# Substitutions in a nanobody against YjqA

A methionine at the very end of the target chain marked the site on YjqA, an uncharacterized protein from Bacillus subtilis. Beside it lay a largely hydrophobic helical surface and a strand with its backbone exposed.

The target sequence: MGFIDGLLGNASTLSTAAVQEELAHILLEGEKVEAAFKLVRDLIVFTDKRLILVDKQGITGKKTEFQSIPYKSISRFSVETAGRFDLDSELKIWISGAELPAVSKQFKKDESIYDIQKVLAAVCM

The starting nanobody: QLQLVESGGGLVQAGGSMRLSCAASRNIRDYALGWHRQAPGKQRELVAKIVETSTYYADSVKGRFTISRDNTKNTVYLQMNSLKVEDTAVYYCAAIAYDSHKRYWGQGTQVTVSS

Co-folded model of the target and the binder:
């Protein structure tokens, strides 16, 4: 078990084994999925090597975009949480040298965003 | 603003032990915490990190170093055992806030391991 997996226990919203199988074609030999979270249409996947954003496009999901972000390239991140009445939260991630966020994703109100904050802090340490 | 102050560094013989402390100016409960080091002529490298109770160590220090935290004292420790000459470096305490990713560094403490 990796550092991230130990941090979260069972808090990831997706089975890491299932995500490992789904992403087998893009993972390096020996690369392990440690946590995965489902957004509205996308997945956020943390491996022992990198952050992978999976954007499933189209009605049938025939087109999928994978964006890999090495942890060392993450320069900052922010979470704007919904207030007590808000429905959504927003995650932003910047990479080195960029003025605008490389990632800007909204989450439904479901608390997984707080676990994502901890993971991001952990991998950016 | 979080301030970090390291202490406990100094001169130690190879094979010896030393404990570094990092006092934080505020509550450290909601931070990822770590120790980095920079040897002369080398890039700064992660030595150990702790998030809640989960810990990670660089391969070069596994089994010899232990990171711990005391939230009631707002202090992070690095227990270093079986020290080697190659452990000689300036050691820096680091923290990253969960909610803002803001990273804080201490000023560093020198550790010198003599043969």
């Amino acid at each position: 078990m990796g550092f991230i997996d130990g941090l979260l226990g069972n808090a990831s919203t997706l089975s890491t084994a299932a995500v490992q199988e789904e992403l087998a074609h893009i993972l390096l030999e020996g690369e392990k999925v440690e946590a995965a979270f489902k957004l509205v249409r996308d997945l956020i996947v943390f491996t022992d090597k990198r952050l992978i954003l999976v954007d499933k496009q189209g009605i049938t999901g025939k087109k999928t975009e994978f964006q890999s972000i090495p942890y060392k390239s993450i320069s900052r991140f922010s979470v704007e949480t919904a207030g007590r009445f808000d429905l959504d939260s927003e995650l932003k991630i910047w990479i080195s040298g960029a003025e605008l966020p490389a990632v800007s994703k909204q989450f439904k109100k479901d608390e997984s965003i707080y676990d994502i904050q901890k993971v991001l802090a952990a991998v950016c340490m | 603003q979080l301030q970090l102050v390291e202490s406990g560094g100094g001169l130690v013989q190879a094979g010896g032990s030393m404990r570094l402390s990092c006092a934080a100016s505020r509550n450290i409960r909601d931070y990822a915490l770590g120790w980095h080091r920079q040897a002369p002529g080398k890039q700064r490298e992660l030595v150990a990190k702790i998030v809640e109770t989960s810990t990670y160590y660089a391969d070069s220090v596994k089994g010899r170093f232990t990171i711990s935290r005391d939230n009631t004292k707002n202090t992070v420790y690095l227990q270093m055992n079986s020290l080697k000459v190659e452990d000689t470096a300036v050691y820096y305490c680091a923290a990253i806030a969960y909610d803002s990713h803001k990273r804080y560094w201490g000023q560093g403490t020198q550790v010198t391991v003599s043969s």

All structures and outcomes here came from computation, and none was measured at the bench. Residues are numbered sequentially along each chain, not by an antibody scheme. Each mutant was made from, and compared with, the best nanobody so far, called the parent sequence.

## 1. Position 34

Tyrosine in place of Gly34 lowered predicted affinity. This CDR1 glycine had only grazed the target's Met125, and the mutant could not be placed reliably. There may have been no room for a ring.

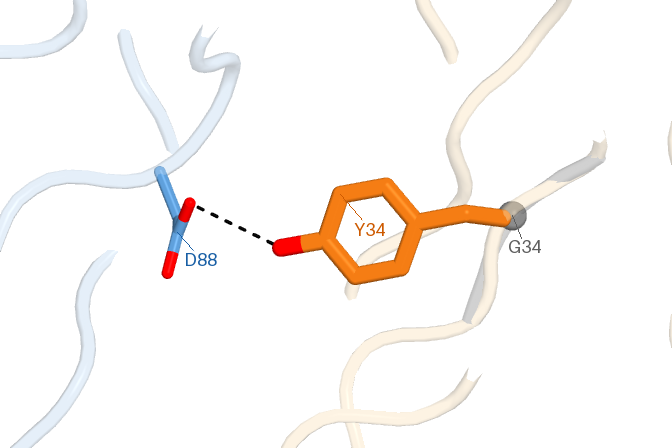
Tyrosine in place of Gly34 near target Asp88, with the old binder laid onto the new pose (old residue gray, new orange, target blue). Dashes in these pictures mark polar contacts in a single prediction; only those that persist from model to model count as bonds in the text.

## 2. Position 98

With phenylalanine in place of Tyr98, predicted affinity was higher, and this became the parent sequence. Both CDR3 rings rested against target Lys118 and Ala121, while the binder's Ala94 gained contact with target Met125. A ring without a hydroxyl probably better suited the alanine methyl and the lysine's hydrocarbon stem.

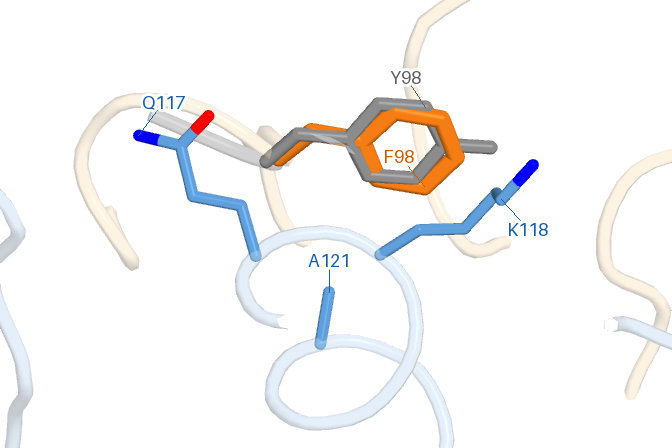
Phenylalanine in place of Tyr98, with target Gln117, Lys118 and Ala121.

## 3. Positions 56 and 97

Tryptophan in place of Tyr56, with aspartate in place of Ala97, gave far lower predicted affinity. In CDR2, Tyr56 had leaned on target Phe3, whereas Ala97 in CDR3 had no steady partner. No convincing complex emerged. The larger ring may have crowded Phe3, but neither substitution was tested alone.

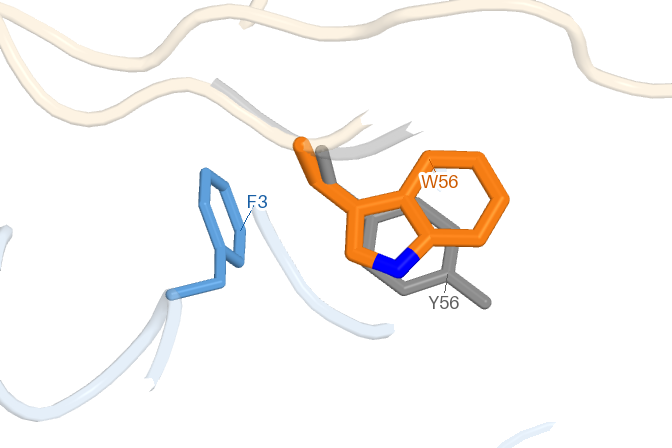
Tryptophan in place of Tyr56, with target Phe3.

## 4. Positions 49 and 100

Isoleucine in place of Lys49 and phenylalanine in place of Ser100 raised predicted affinity, and both were carried forward. The CDR2 isoleucine still touched target Phe3 and Met125 but lacked the lysine's hydrogen bond to the target backbone at Ala122. In CDR3, the phenylalanine merely brushed target Phe77, as serine had. The binder's Val51, Glu52 and Ser54 also lost interactions, so the contacts did not explain the gain.

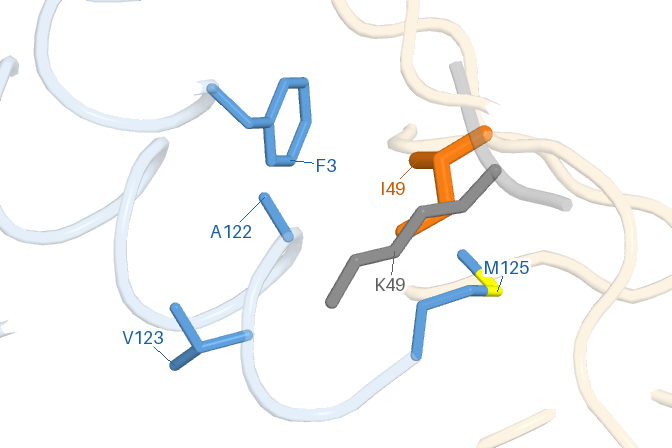
Isoleucine in place of Lys49, with target Phe3, Ala122, Val123 and Met125.

## 5. Position 101

Isoleucine in place of His101 sent predicted affinity far lower. The CDR3 histidine had lain along target Ser75, Arg76 and Phe77, hydrogen bonding to the Ser75 backbone and pairing its own backbone with that of Phe77. The mutant's placement was uncertain. Isoleucine branches close to the main chain and might have obstructed that pairing.

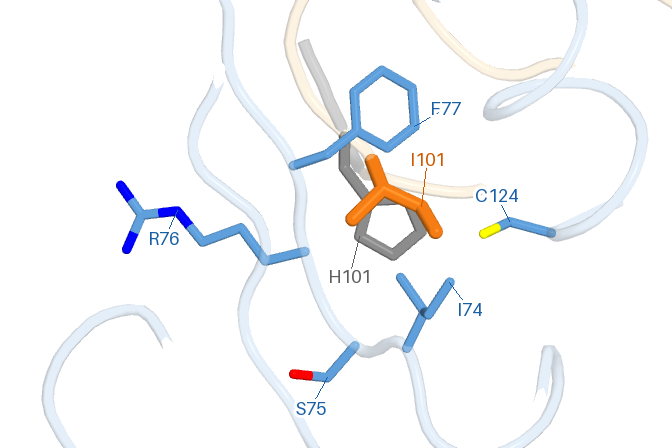
Isoleucine in place of His101, with target Ser75, Arg76, Phe77 and Cys124.

## 6. Positions 32 and 96

With valine in place of Ala32 and arginine in place of Ile96, predicted affinity fell steeply. Ala32 in CDR1 had met target Ala121, and Ile96 in CDR3 had nestled among target Phe77, Ala121, Cys124 and Met125. No dependable arrangement was found. A charge in this hydrophobic patch was a plausible cause, as was the valine's extra bulk.

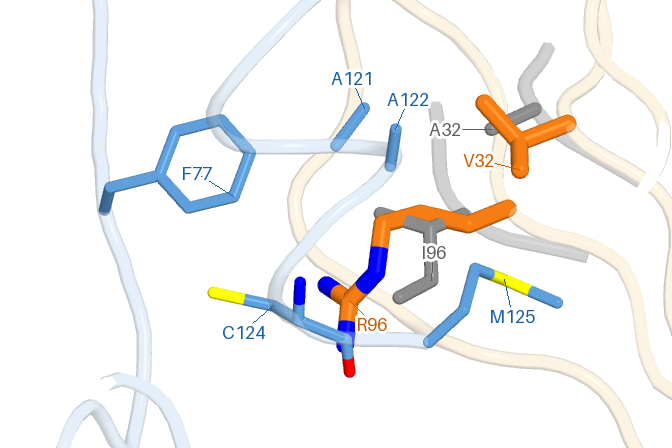
Arginine in place of Ile96 and valine in place of Ala32, with target Phe77, Ala121, Cys124 and Met125.

## 7. Position 98

Tryptophan in place of Phe98 made predicted affinity much lower. The phenylalanine had covered target Lys118 and Ala121, its backbone hydrogen bonding to target Gln117. The mutant had no trustworthy fit, which suggested that this helical surface accommodated a single ring more readily than a fused pair.

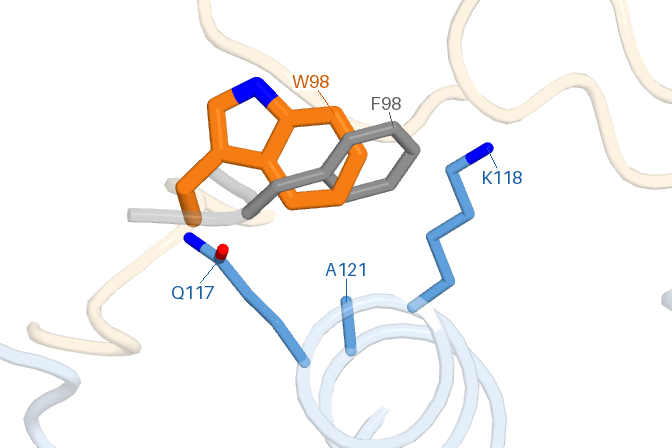
Tryptophan in place of Phe98, with target Gln117, Lys118 and Ala121.

## 8. Positions 33, 49 and 101

This mutant combined tyrosine in place of Leu33, leucine in place of Ile49 and tryptophan in place of His101, and its predicted affinity was far lower. Leu33 in CDR1 had scarcely reached target Met125, Ile49 had touched target Phe3 and Met125, and His101 had lined the target strand. Added bulk may have hurt, but the model was too uncertain to say where.

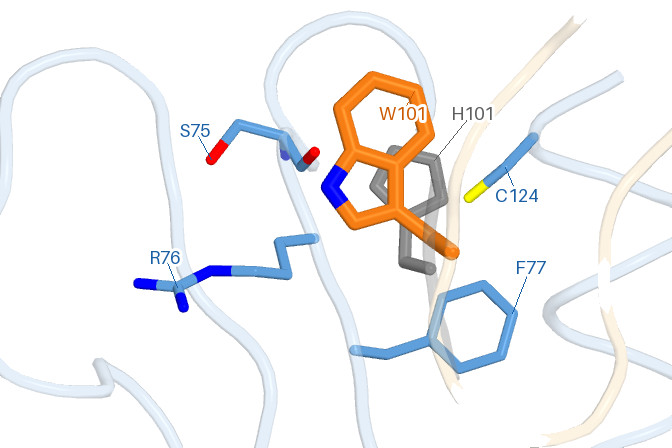
Tryptophan in place of His101, with target Ser75, Arg76, Phe77 and Cys124.

## 9. Positions 96, 98 and 101

Phenylalanine in place of Ile96, histidine in place of Phe98 and serine in place of His101 greatly lowered predicted affinity. The original residues had engaged the target's hydrophobic patch, helix and strand, respectively. With all of them changed, the nanobody found no clear orientation, and no one substitution could be blamed.

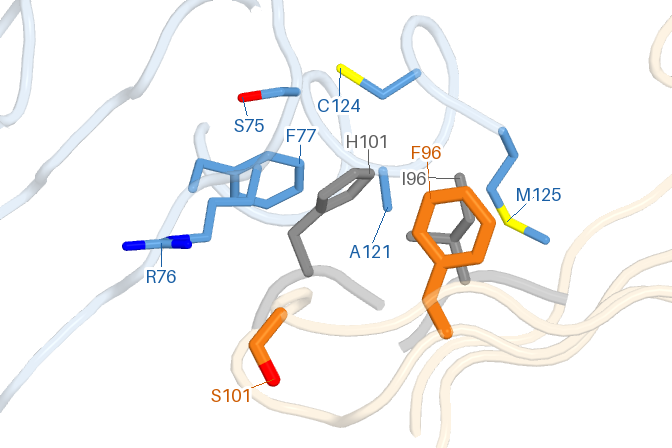
Phenylalanine in place of Ile96 and serine in place of His101, with target Ser75, Phe77, Ala121 and Met125.

## 10. Positions 56 and 99

For leucine in place of Tyr56 with asparagine in place of Asp99, predicted affinity was lower. Leucine kept the contact with target Phe3 and added Gly6 and Leu7. In CDR3, where aspartate had hardly engaged, asparagine met target Ser78 and hydrogen bonded to the Val79 backbone. The binder's Ile49 exchanged target Phe3 for Ala122. The contacts, broader overall, did not account for the decline.

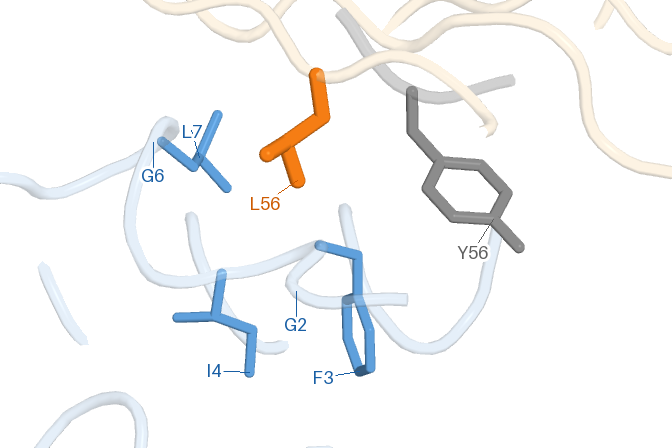
Leucine in place of Tyr56, with target Phe3, Gly6 and Leu7.

## 11. Positions 49, 99 and 101

Lysine in place of Ile49, serine in place of Asp99 and glycine in place of His101 yielded higher predicted affinity and a new parent sequence. Lysine restored the hydrogen bond to target Ala122, and the binder's Val51 regained target Phe3. Ser99 paired backbone to backbone with target Val79, while Gly101 kept the pairing with target Phe77. The histidine ring was thus dispensable in this combination, suggesting that the strand was held mainly through the main chain.

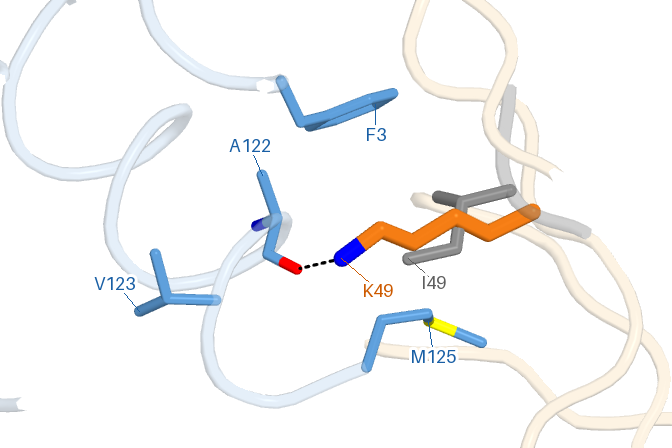
Lysine in place of Ile49, with target Phe3, Ala122, Val123 and Met125.

## 12. Positions 49 and 94

Isoleucine in place of Lys49, now with tryptophan in place of Ala94, left predicted affinity far lower. Lys49 had engaged target Phe3, Ala122 and Met125, and Ala94, at the base of CDR3, had skimmed that methionine. No credible complex was modelled. Since isoleucine had been tolerated earlier, the bulky tryptophan was the likelier cause.

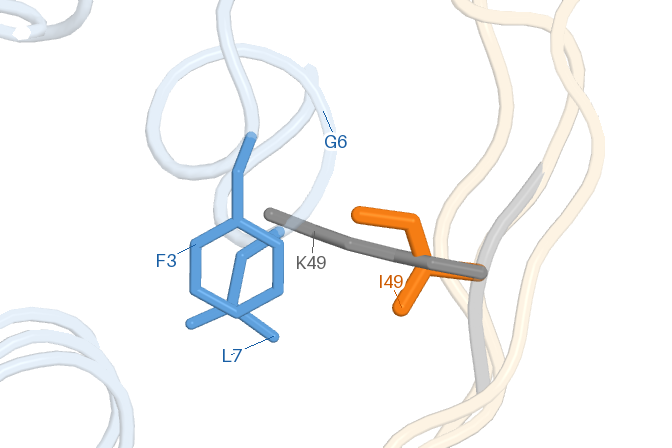
Isoleucine in place of Lys49 near target Phe3, Gly6 and Leu7, with the old binder laid onto the new pose.

## 13. Positions 54, 100 and 103

With phenylalanine in place of Ser54, threonine in place of Phe100 and lysine in place of Arg103, predicted affinity was essentially unchanged, and the parent sequence stayed. In CDR2, Phe54 lay against target Phe3, Gly6 and Leu7 but lost serine's hydrogen bonds to the backbone there. Thr100 remained peripheral, and Lys103 preserved a hydrogen bond to the backbone of target Cys124. New framework packing on target Met125 may have offset the lost pairing of binder Ser99 with target Val79.

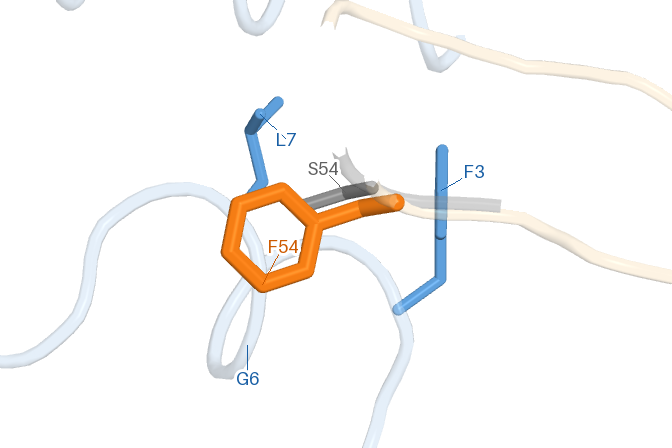
Phenylalanine in place of Ser54, with target Phe3, Gly6 and Leu7.

## 14. Positions 54, 97 and 100

Glutamate in place of Ser54, aspartate in place of Ala97 and serine in place of Phe100 brought higher predicted affinity, and all were kept. Glutamate gave up serine's hydrogen bonds and rested on target Phe3, Gly6 and Leu7, while binder positions 97 and 100 stayed at the fringe. The binder's His36, Leu46 and Ala94 closed around target Met125, which may have helped, though no single substitution could be credited.

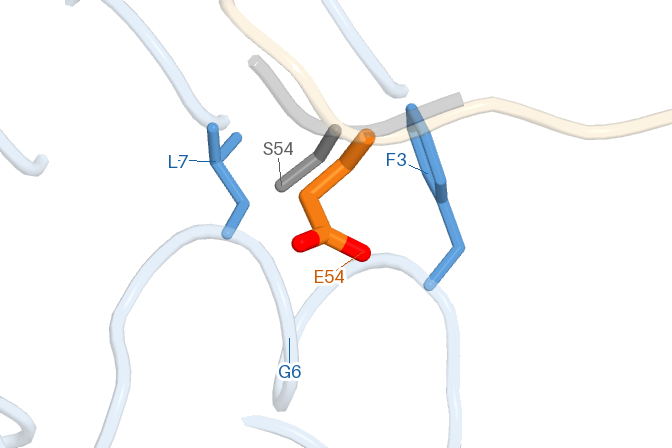
Glutamate in place of Ser54, with target Phe3, Gly6 and Leu7.

## What the predictions favored

Mutant 14 was the best overall, with far higher predicted affinity than the start and an interface modelled with moderate confidence.

Its sequence: QLQLVESGGGLVQAGGSMRLSCAASRNIRDYALGWHRQAPGKQRELVAKIVETETYYADSVKGRFTISRDNTKNTVYLQMNSLKVEDTAVYYCAAIDFSSGKRYWGQGTQVTVSS

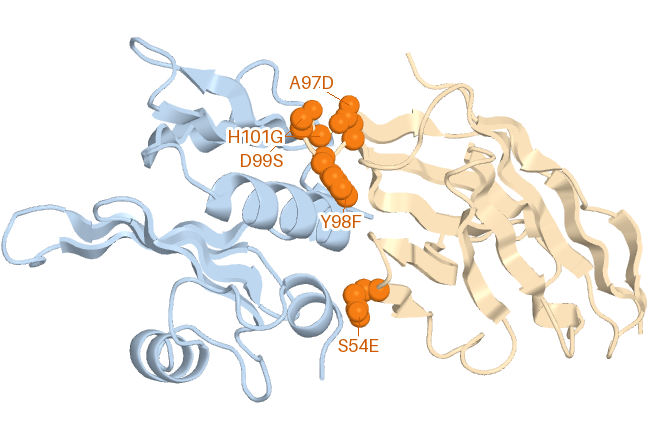
The final complex, with the target pale blue, the binder pale orange and side chains that differ from the start as orange spheres.

The predictions favored a compact hydrophobic core on the binder: Ile96 beside target Phe77 and Met125, and Phe98 over target Lys118 and Ala121. The binder's His36, Leu46, Lys49 and small Ala94 surrounded the methionine, although isoleucine was also tolerated at 49. In CDR2, Val51, Glu54 and Tyr56 covered target Phe3, and Glu52 formed a salt bridge with target Lys118. In CDR3, small residues at 99 and 101 paired with the target strand, and a long basic side chain at 103 reached the backbone of target Cys124.

The substitutions to avoid were most clearly tyrosine at binder position 34, tryptophan at 98 and isoleucine at 101. Bulk at 94, charge or a ring at 96, and replacing Tyr56 also looked unfavorable, but were seen only alongside other substitutions.